Q: The target is a RelE/ParE family toxin from Aeromonas, part of a type II toxin-antitoxin system. The site mixes an exposed strand, greasy side chains and charged helix surfaces. How can a 69-residue minibinder cover the greasy parts while satisfying the polar ones?
Target: MNQYYNVQLTDTAINSLAICQNYKAKQLGGDFVAAKAAIAALATSAQNDLASRPLSFPLCMTAVEYGMDNVRERISKDGYRTLFTLDEGTNTVYITLVLHQKQNIVQALYTHCIIR
Starting binder: MSEYRIVEAEEKYGKKVFVVEDPDGEEYLYLYDEGEVDLPFKLRGDSFSFVTELDEDAVELIREYIENQ

A model of the two together, with the target as the first chain:
Amino acid sequence: MNQYYNVQLTDTAINSLAICQNYKAKQLGGDFVAAKAAIAALATSAQNDLASRPLSFPLCMTAVEYGMDNVRERISKDGYRTLFTLDEGTNTVYITLVLHQKQNIVQALYTHCIIR
Amino acid sequence: MSEYRIVEAEEKYGKKVFVVEDPDGEEYLYLYDEGEVDLPFKLRGDSFSFVTELDEDAVELIREYIENQ
């Protein structure tokens, strides 16, 4: 698939990336420089995949269980979920949250998806 | 004399945050902590898009702003 989508982020997604930096830094013994680089690489990798093949990623089944059938997820090799929605009318992907799988995904979905 | 300007400076996301307007009138969000400017985002109304590299003129403006506080 060679389609190109615009990939954008919500304010909540930016906040979640900052939280991911802190989470990664704890795993790296407080090395914030390495953590920032790792999270930037994660975000770039997600952007590239979602710009070209967003429909190849499955629905977030936790979101489906809570009645949201339009949220998809990409999981990185080191366990970071990128939650996104797709607007086919504008060919735009909206990244709504990025979090590690060990973070409380149900709480995050409640806070952000219900408000939506 | 700079055509770059800081439109907004606040604390958000646990960081210092700057919105910088470039000479074309486009606004970018820059995150700053630990003495470093993070990868910026371009403002798109109520959302943001990725950018590929830092604008060194905007980074210099932010550093000068911080030094003068």

A: The starting design pairs a strand with the target's, sets phenylalanines against the hydrophobic surface and meets charges with opposite ones. All structures and outcomes here are computed predictions, untested by experiment.

Q: The binder's F41, on its fourth strand, rests against target L9 and I14. Is F41→M predicted to bind less well?

A: Yes, far less well, with no reliable placement on the target. Flexible methionine probably cannot replace the ring's broad, rigid surface.

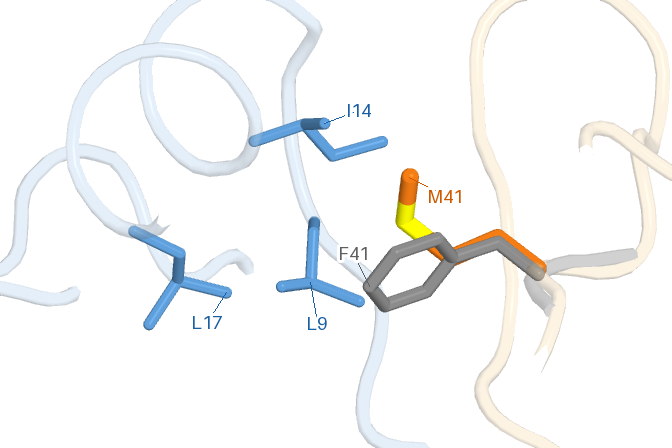
F41→M overlaid on the earlier pose near target L9, I14 and L17, with the old side chain gray, the new orange and target residues blue. Throughout, dashed lines are the polar contacts of just the one model drawn; only those that persist from model to model count as bonds in the text.

Q: Binder loop residue D38 lies against target K36 and forms a salt bridge with it. Would D38→N loosen the modelled grip?

A: Yes, greatly, leaving the complex uncertain. Asparagine is about the same size, which points to the lost charge.

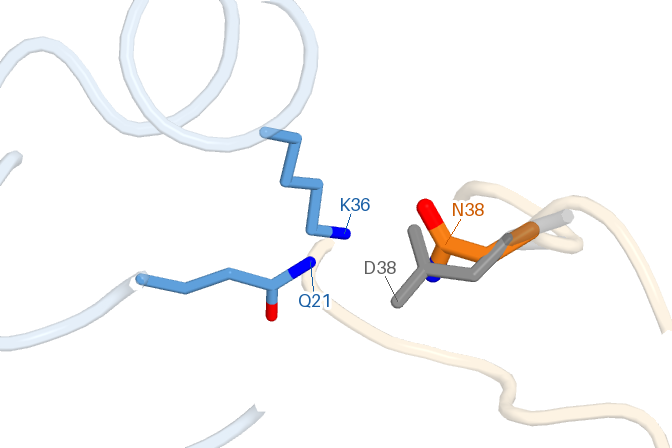
D38→N overlaid on the earlier pose near target Q21 and K36.

Q: L29, on the binder's third strand, has no consistent target contact. How does L29→I alter predicted recognition?

A: It worsens sharply, and no dependable binding mode emerges. The contacts don't explain this; the shifted branch may disturb the binder's own packing.

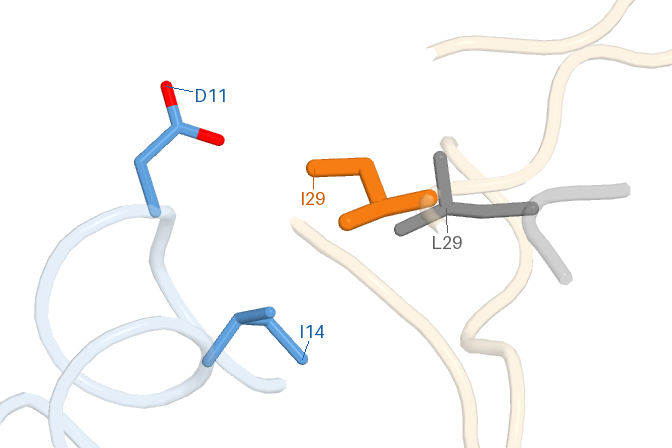
L29→I with target D11 and I14.

Q: Binder L31, on the same strand, only grazes target I14. What is expected with L31→I?

A: Binding gets much weaker, with no settled position. So light a contact hardly accounts for that, and internal packing is again a possibility.

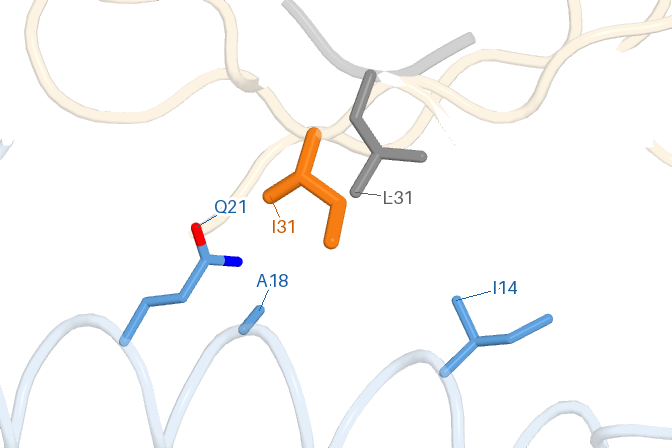
L31→I with target I14, A18 and Q21.

Q: K15, on the binder's second strand, lies over target A18 and hydrogen-bonds to Q21. Does K15→S count as a predicted gain?

A: No, a large loss, without a trustworthy pose. Serine is probably too short to cover A18 and reach Q21.

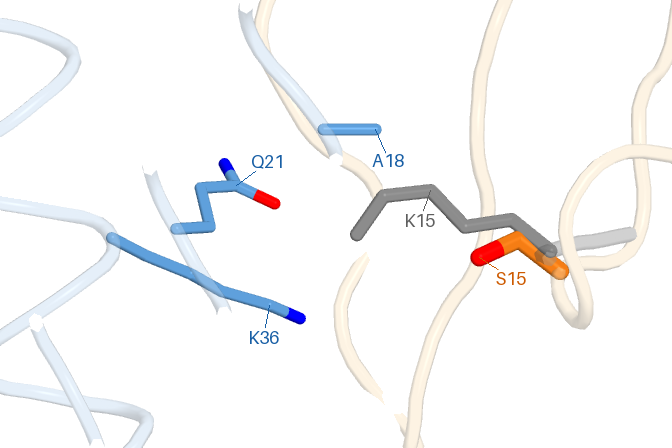
K15→S overlaid on the earlier pose near target A18, Q21 and K36.

Q: Binder Y13, in a loop, hydrogen-bonds to target D11 and leans on D11, I14 and N15. Would Y13→Q be expected to bind less well?

A: Yes, by a wide margin, and its placement is unclear. Glutamine can hydrogen-bond, but may lack the reach or bulk this design needs.

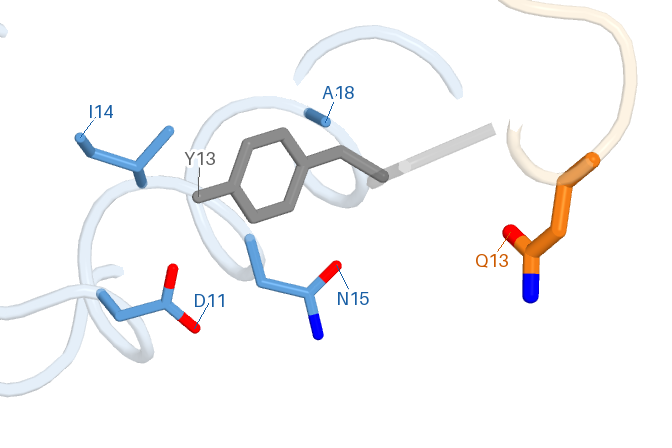
Y13→Q overlaid on the earlier pose near target D11, I14 and N15.

Q: Would Y13→I, replacing that same ring and hydroxyl, lose grip in the prediction?

A: Yes, badly, with no convincing complex. A short, greasy side chain seems a poor match for this partly polar patch.

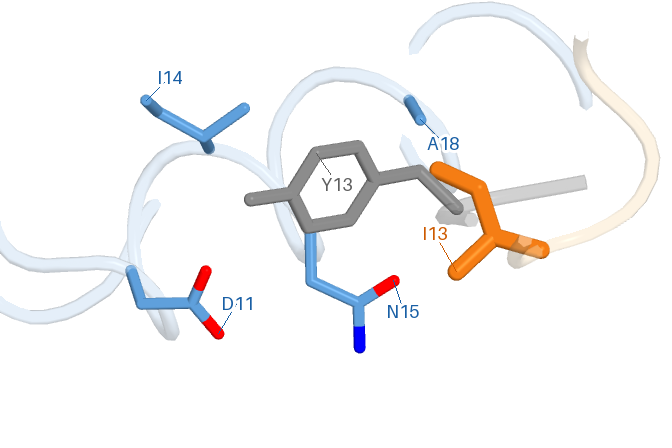
Y13→I overlaid on the earlier pose near target D11, I14 and N15.

Q: Back at the binder lysine that touches target A18 and Q21, how does K15→E change modelled recognition?

A: It becomes far worse, and the binder has no clear seat. Glutamate is shorter and reverses the charge; either could matter.

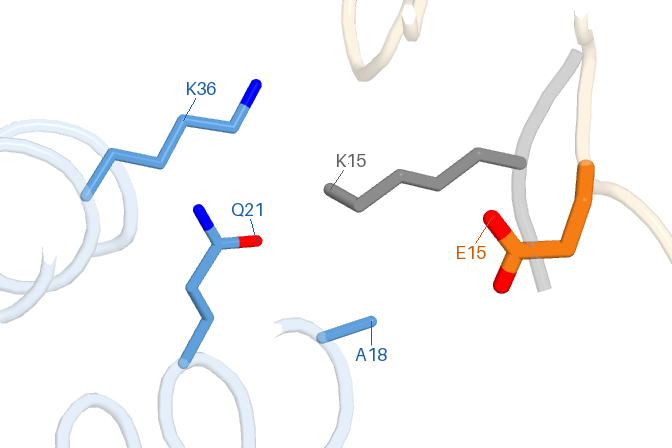
K15→E overlaid on the earlier pose near target A18, Q21 and K36.

Q: What does the prediction make of D38→S, at the binder's salt bridge to target K36?

A: Binding weakens greatly, and the arrangement is unresolved. Like asparagine, serine offers the lysine no countercharge.

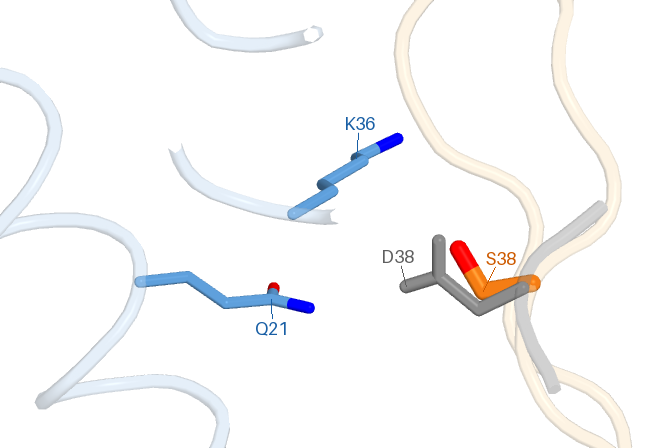
D38→S overlaid on the earlier pose near target Q21 and K36.

Q: F48, on the binder's fifth strand, pairs its backbone with target L9 and contacts T10, D11 and I14. Is F48→L a computed gain?

A: No, it loses heavily and cannot be placed with confidence. Leucine has the same backbone groups, so the missing ring is the likely cause.

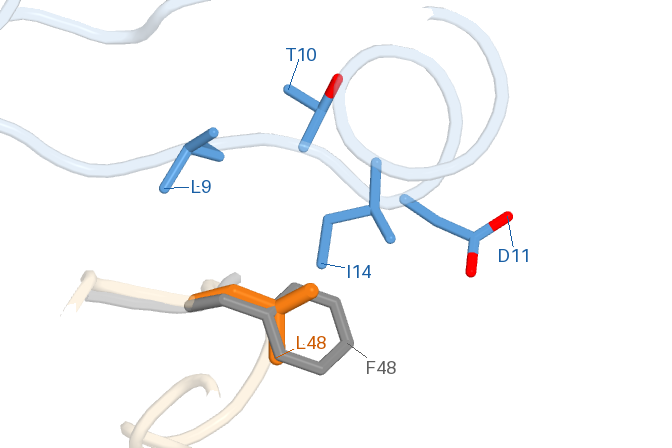
F48→L overlaid on the earlier pose near target L9, T10, D11 and I14.

Q: Y13→F removes only the hydroxyl from the binder tyrosine hydrogen-bonded to target D11. Is it predicted to bind less well?

A: Yes, far less well, with no firm pose. A ring alone seems insufficient; in this design, a polar tip appears to matter.

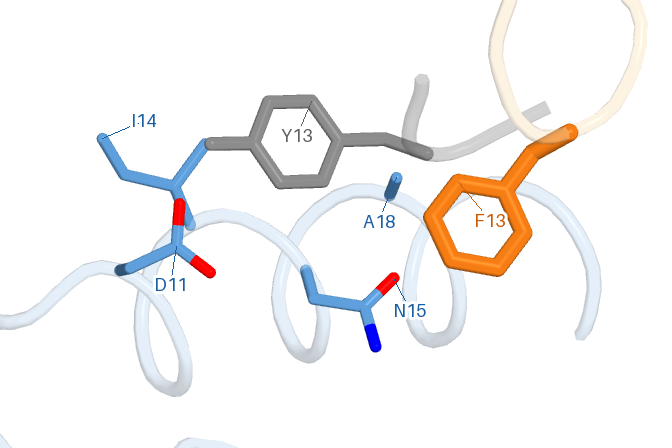
Y13→F overlaid on the earlier pose near target D11, I14 and N15.

Q: If F41→A trims the binder ring beside target L9 and I14, does the modelled grip loosen?

A: Yes, drastically, and no credible complex remains. A methyl group presumably leaves a gap against those hydrophobic residues.

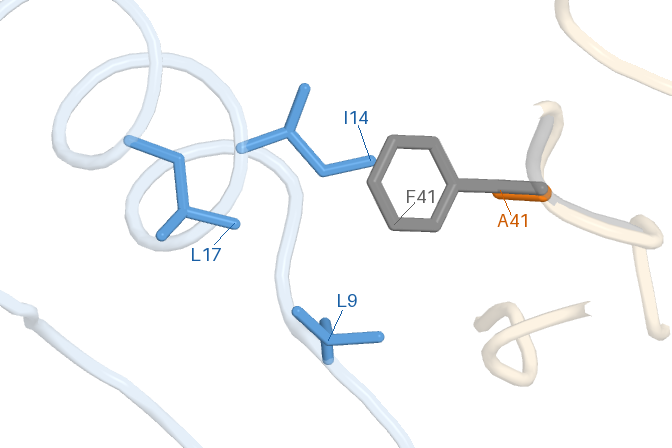
F41→A overlaid on the earlier pose near target L9, I14 and L17.

Q: How does D38→Y, again at the binder's partner for target K36, affect predicted recognition?

A: It deteriorates severely, and the docking is unreliable. Neutral replacements fail whether small or large, suggesting that charge is what counts.

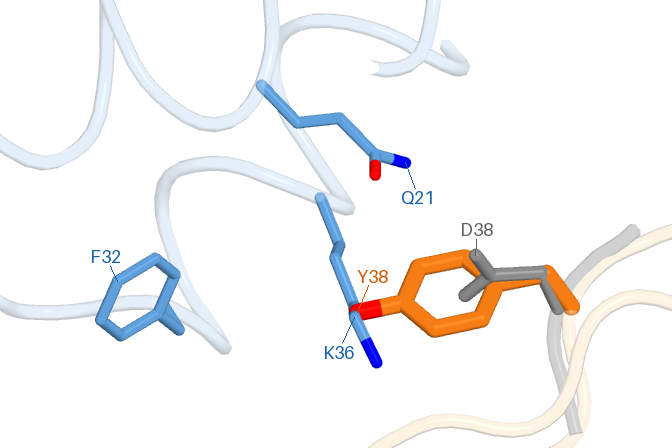
D38→Y overlaid on the earlier pose near target Q21, F32 and K36.

Q: S47, on the binder's fifth strand, hydrogen-bonds to target Q8. What is predicted for S47→T?

A: Binding improves, and this becomes the best design so far. Threonine keeps the hydrogen bond and adds contact with target Q8 and Y94. Its extra methyl probably fills space there, and its branched shape suits a strand.

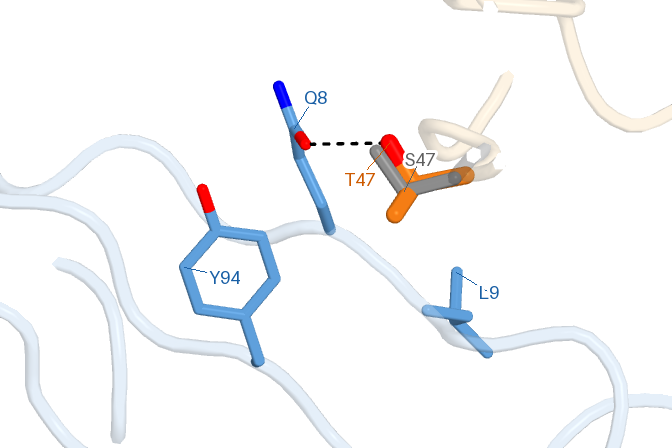
S47→T with target Q8, L9 and Y94.

Q: With T47 in place, binder F41 touches target L9, I14 and L17. Should F41→W be considered a predicted gain?

A: No, it falls far behind, with no dependable placement. Tryptophan may be too bulky, so the space seems to fit phenylalanine closely.

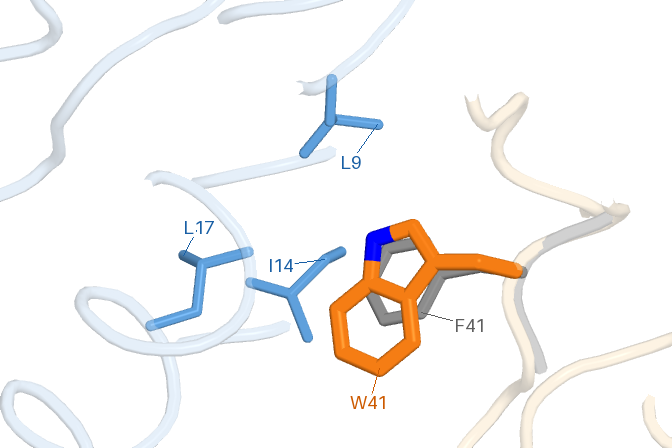
F41→W overlaid on the earlier pose near target L9, I14 and L17.

Q: Binder loop residue D33 holds target K36 by a salt bridge and a backbone hydrogen bond. Is D33→E expected to bind less well than the best design so far?

A: Yes, less well. E33 keeps the backbone bond and touches target F32, but the salt bridge goes. Binder E34 also loses its contact with F32, and binder E36 its backbone bond to K36. The extra carbon probably misplaces the charge and shifts the loop.

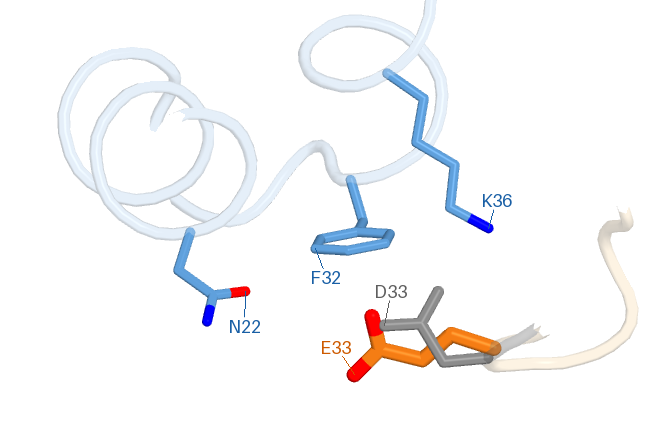
D33→E with target N22, F32 and K36.

Q: Next along that binder loop, E34 rests on target F32. Would E34→V lose computed grip?

A: No, the grip stays about the same, so the swap is not kept. Valine still touches F32, while binder E36 and T47 lose packing against target K36 and Q8, respectively. A greasier side chain apparently brings no net benefit.

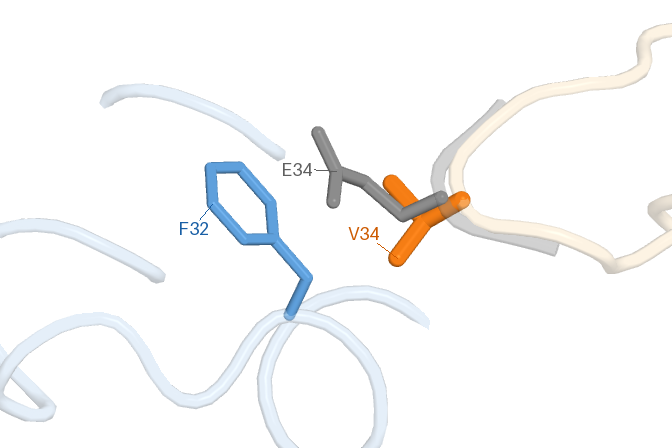
E34→V with target F32.

Q: And how does E34→H, facing the same target F32, alter predicted recognition?

A: Recognition improves, making T47 with H34 the best design so far. Histidine keeps the F32 contact, though binder D38 loses some packing against target K36. Ring-to-ring contact may help; since valine gains nothing, removing the charge seems insufficient.

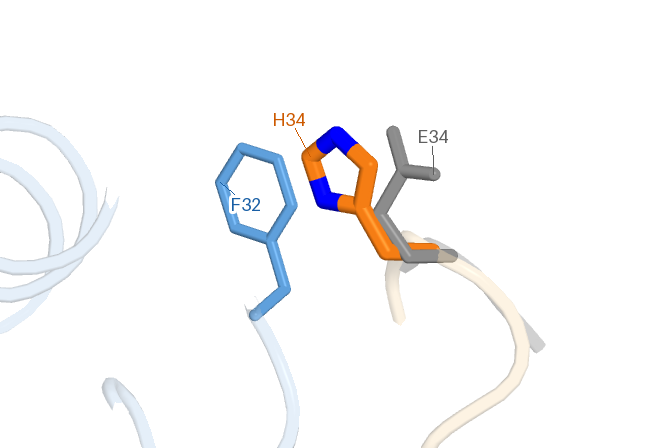
E34→H with target F32.

Q: In this design, binder Y13 still hydrogen-bonds to target D11 and covers D11, I14 and N15. What is expected with Y13→R?

A: Binding is roughly unchanged, and tyrosine stays. Arginine only brushes target N15. Binder K12 loses its salt bridge to target D11, and E36 its contact with target V33, while binder L39 and F48 gain contacts with target A40 and L9. Those gains may compensate, so the tyrosine's hydrogen bond looks dispensable here. The earlier swaps at this position lacked T47 and H34, which limits the comparison.

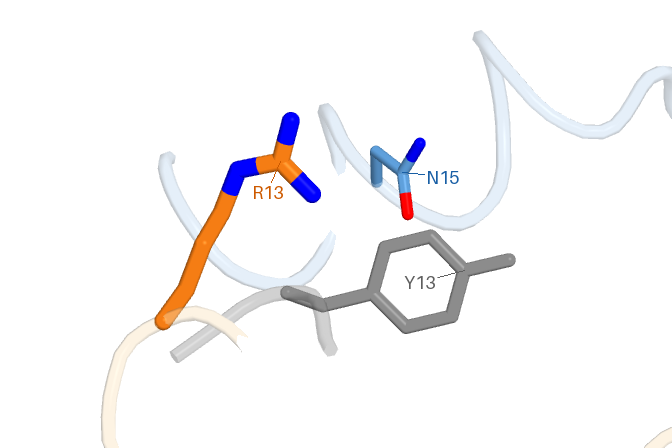
Y13→R near target N15, with the old binder overlaid on the new pose.

Q: Which design is best overall?

A: S47→T/E34→H, which is predicted to bind far better than the start, with a confidently modelled interface.
Final binder: MSEYRIVEAEEKYGKKVFVVEDPDGEEYLYLYDHGEVDLPFKLRGDTFSFVTELDEDAVELIREYIENQ

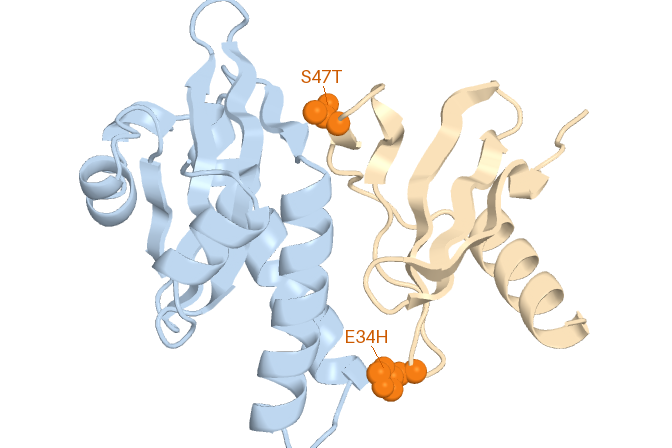
The final complex, with the target pale blue, the binder pale orange and the changed side chains as orange spheres.

Q: What does this target want from a binder?

A: The predictions favor phenylalanine at binder 41, against target L9, I14 and L17, and at 48, where the backbone pairs with L9. Binder F50 covers target V7, L9, A43, Q47 and I95, although no swap tests it. Beside these, threonine at 47 suits target Q8 and Y94, and histidine at 34 suits target F32.

Around the edge, they favor aspartates at binder 33 and 38 for target K36, and lysine at 15 to span target A18 and Q21, despite its nearness to K36's like charge. Position 13 seems to prefer a long side chain with a polar end: tyrosine, or arginine in the improved design.

They disfavor resizing F41, shrinking F48, neutralising D38, lengthening D33, replacing K15 with serine or glutamate, and putting glutamine, isoleucine or phenylalanine at 13. Even isoleucine for binder L29 or L31 is costly in the models, though those residues hardly meet the target.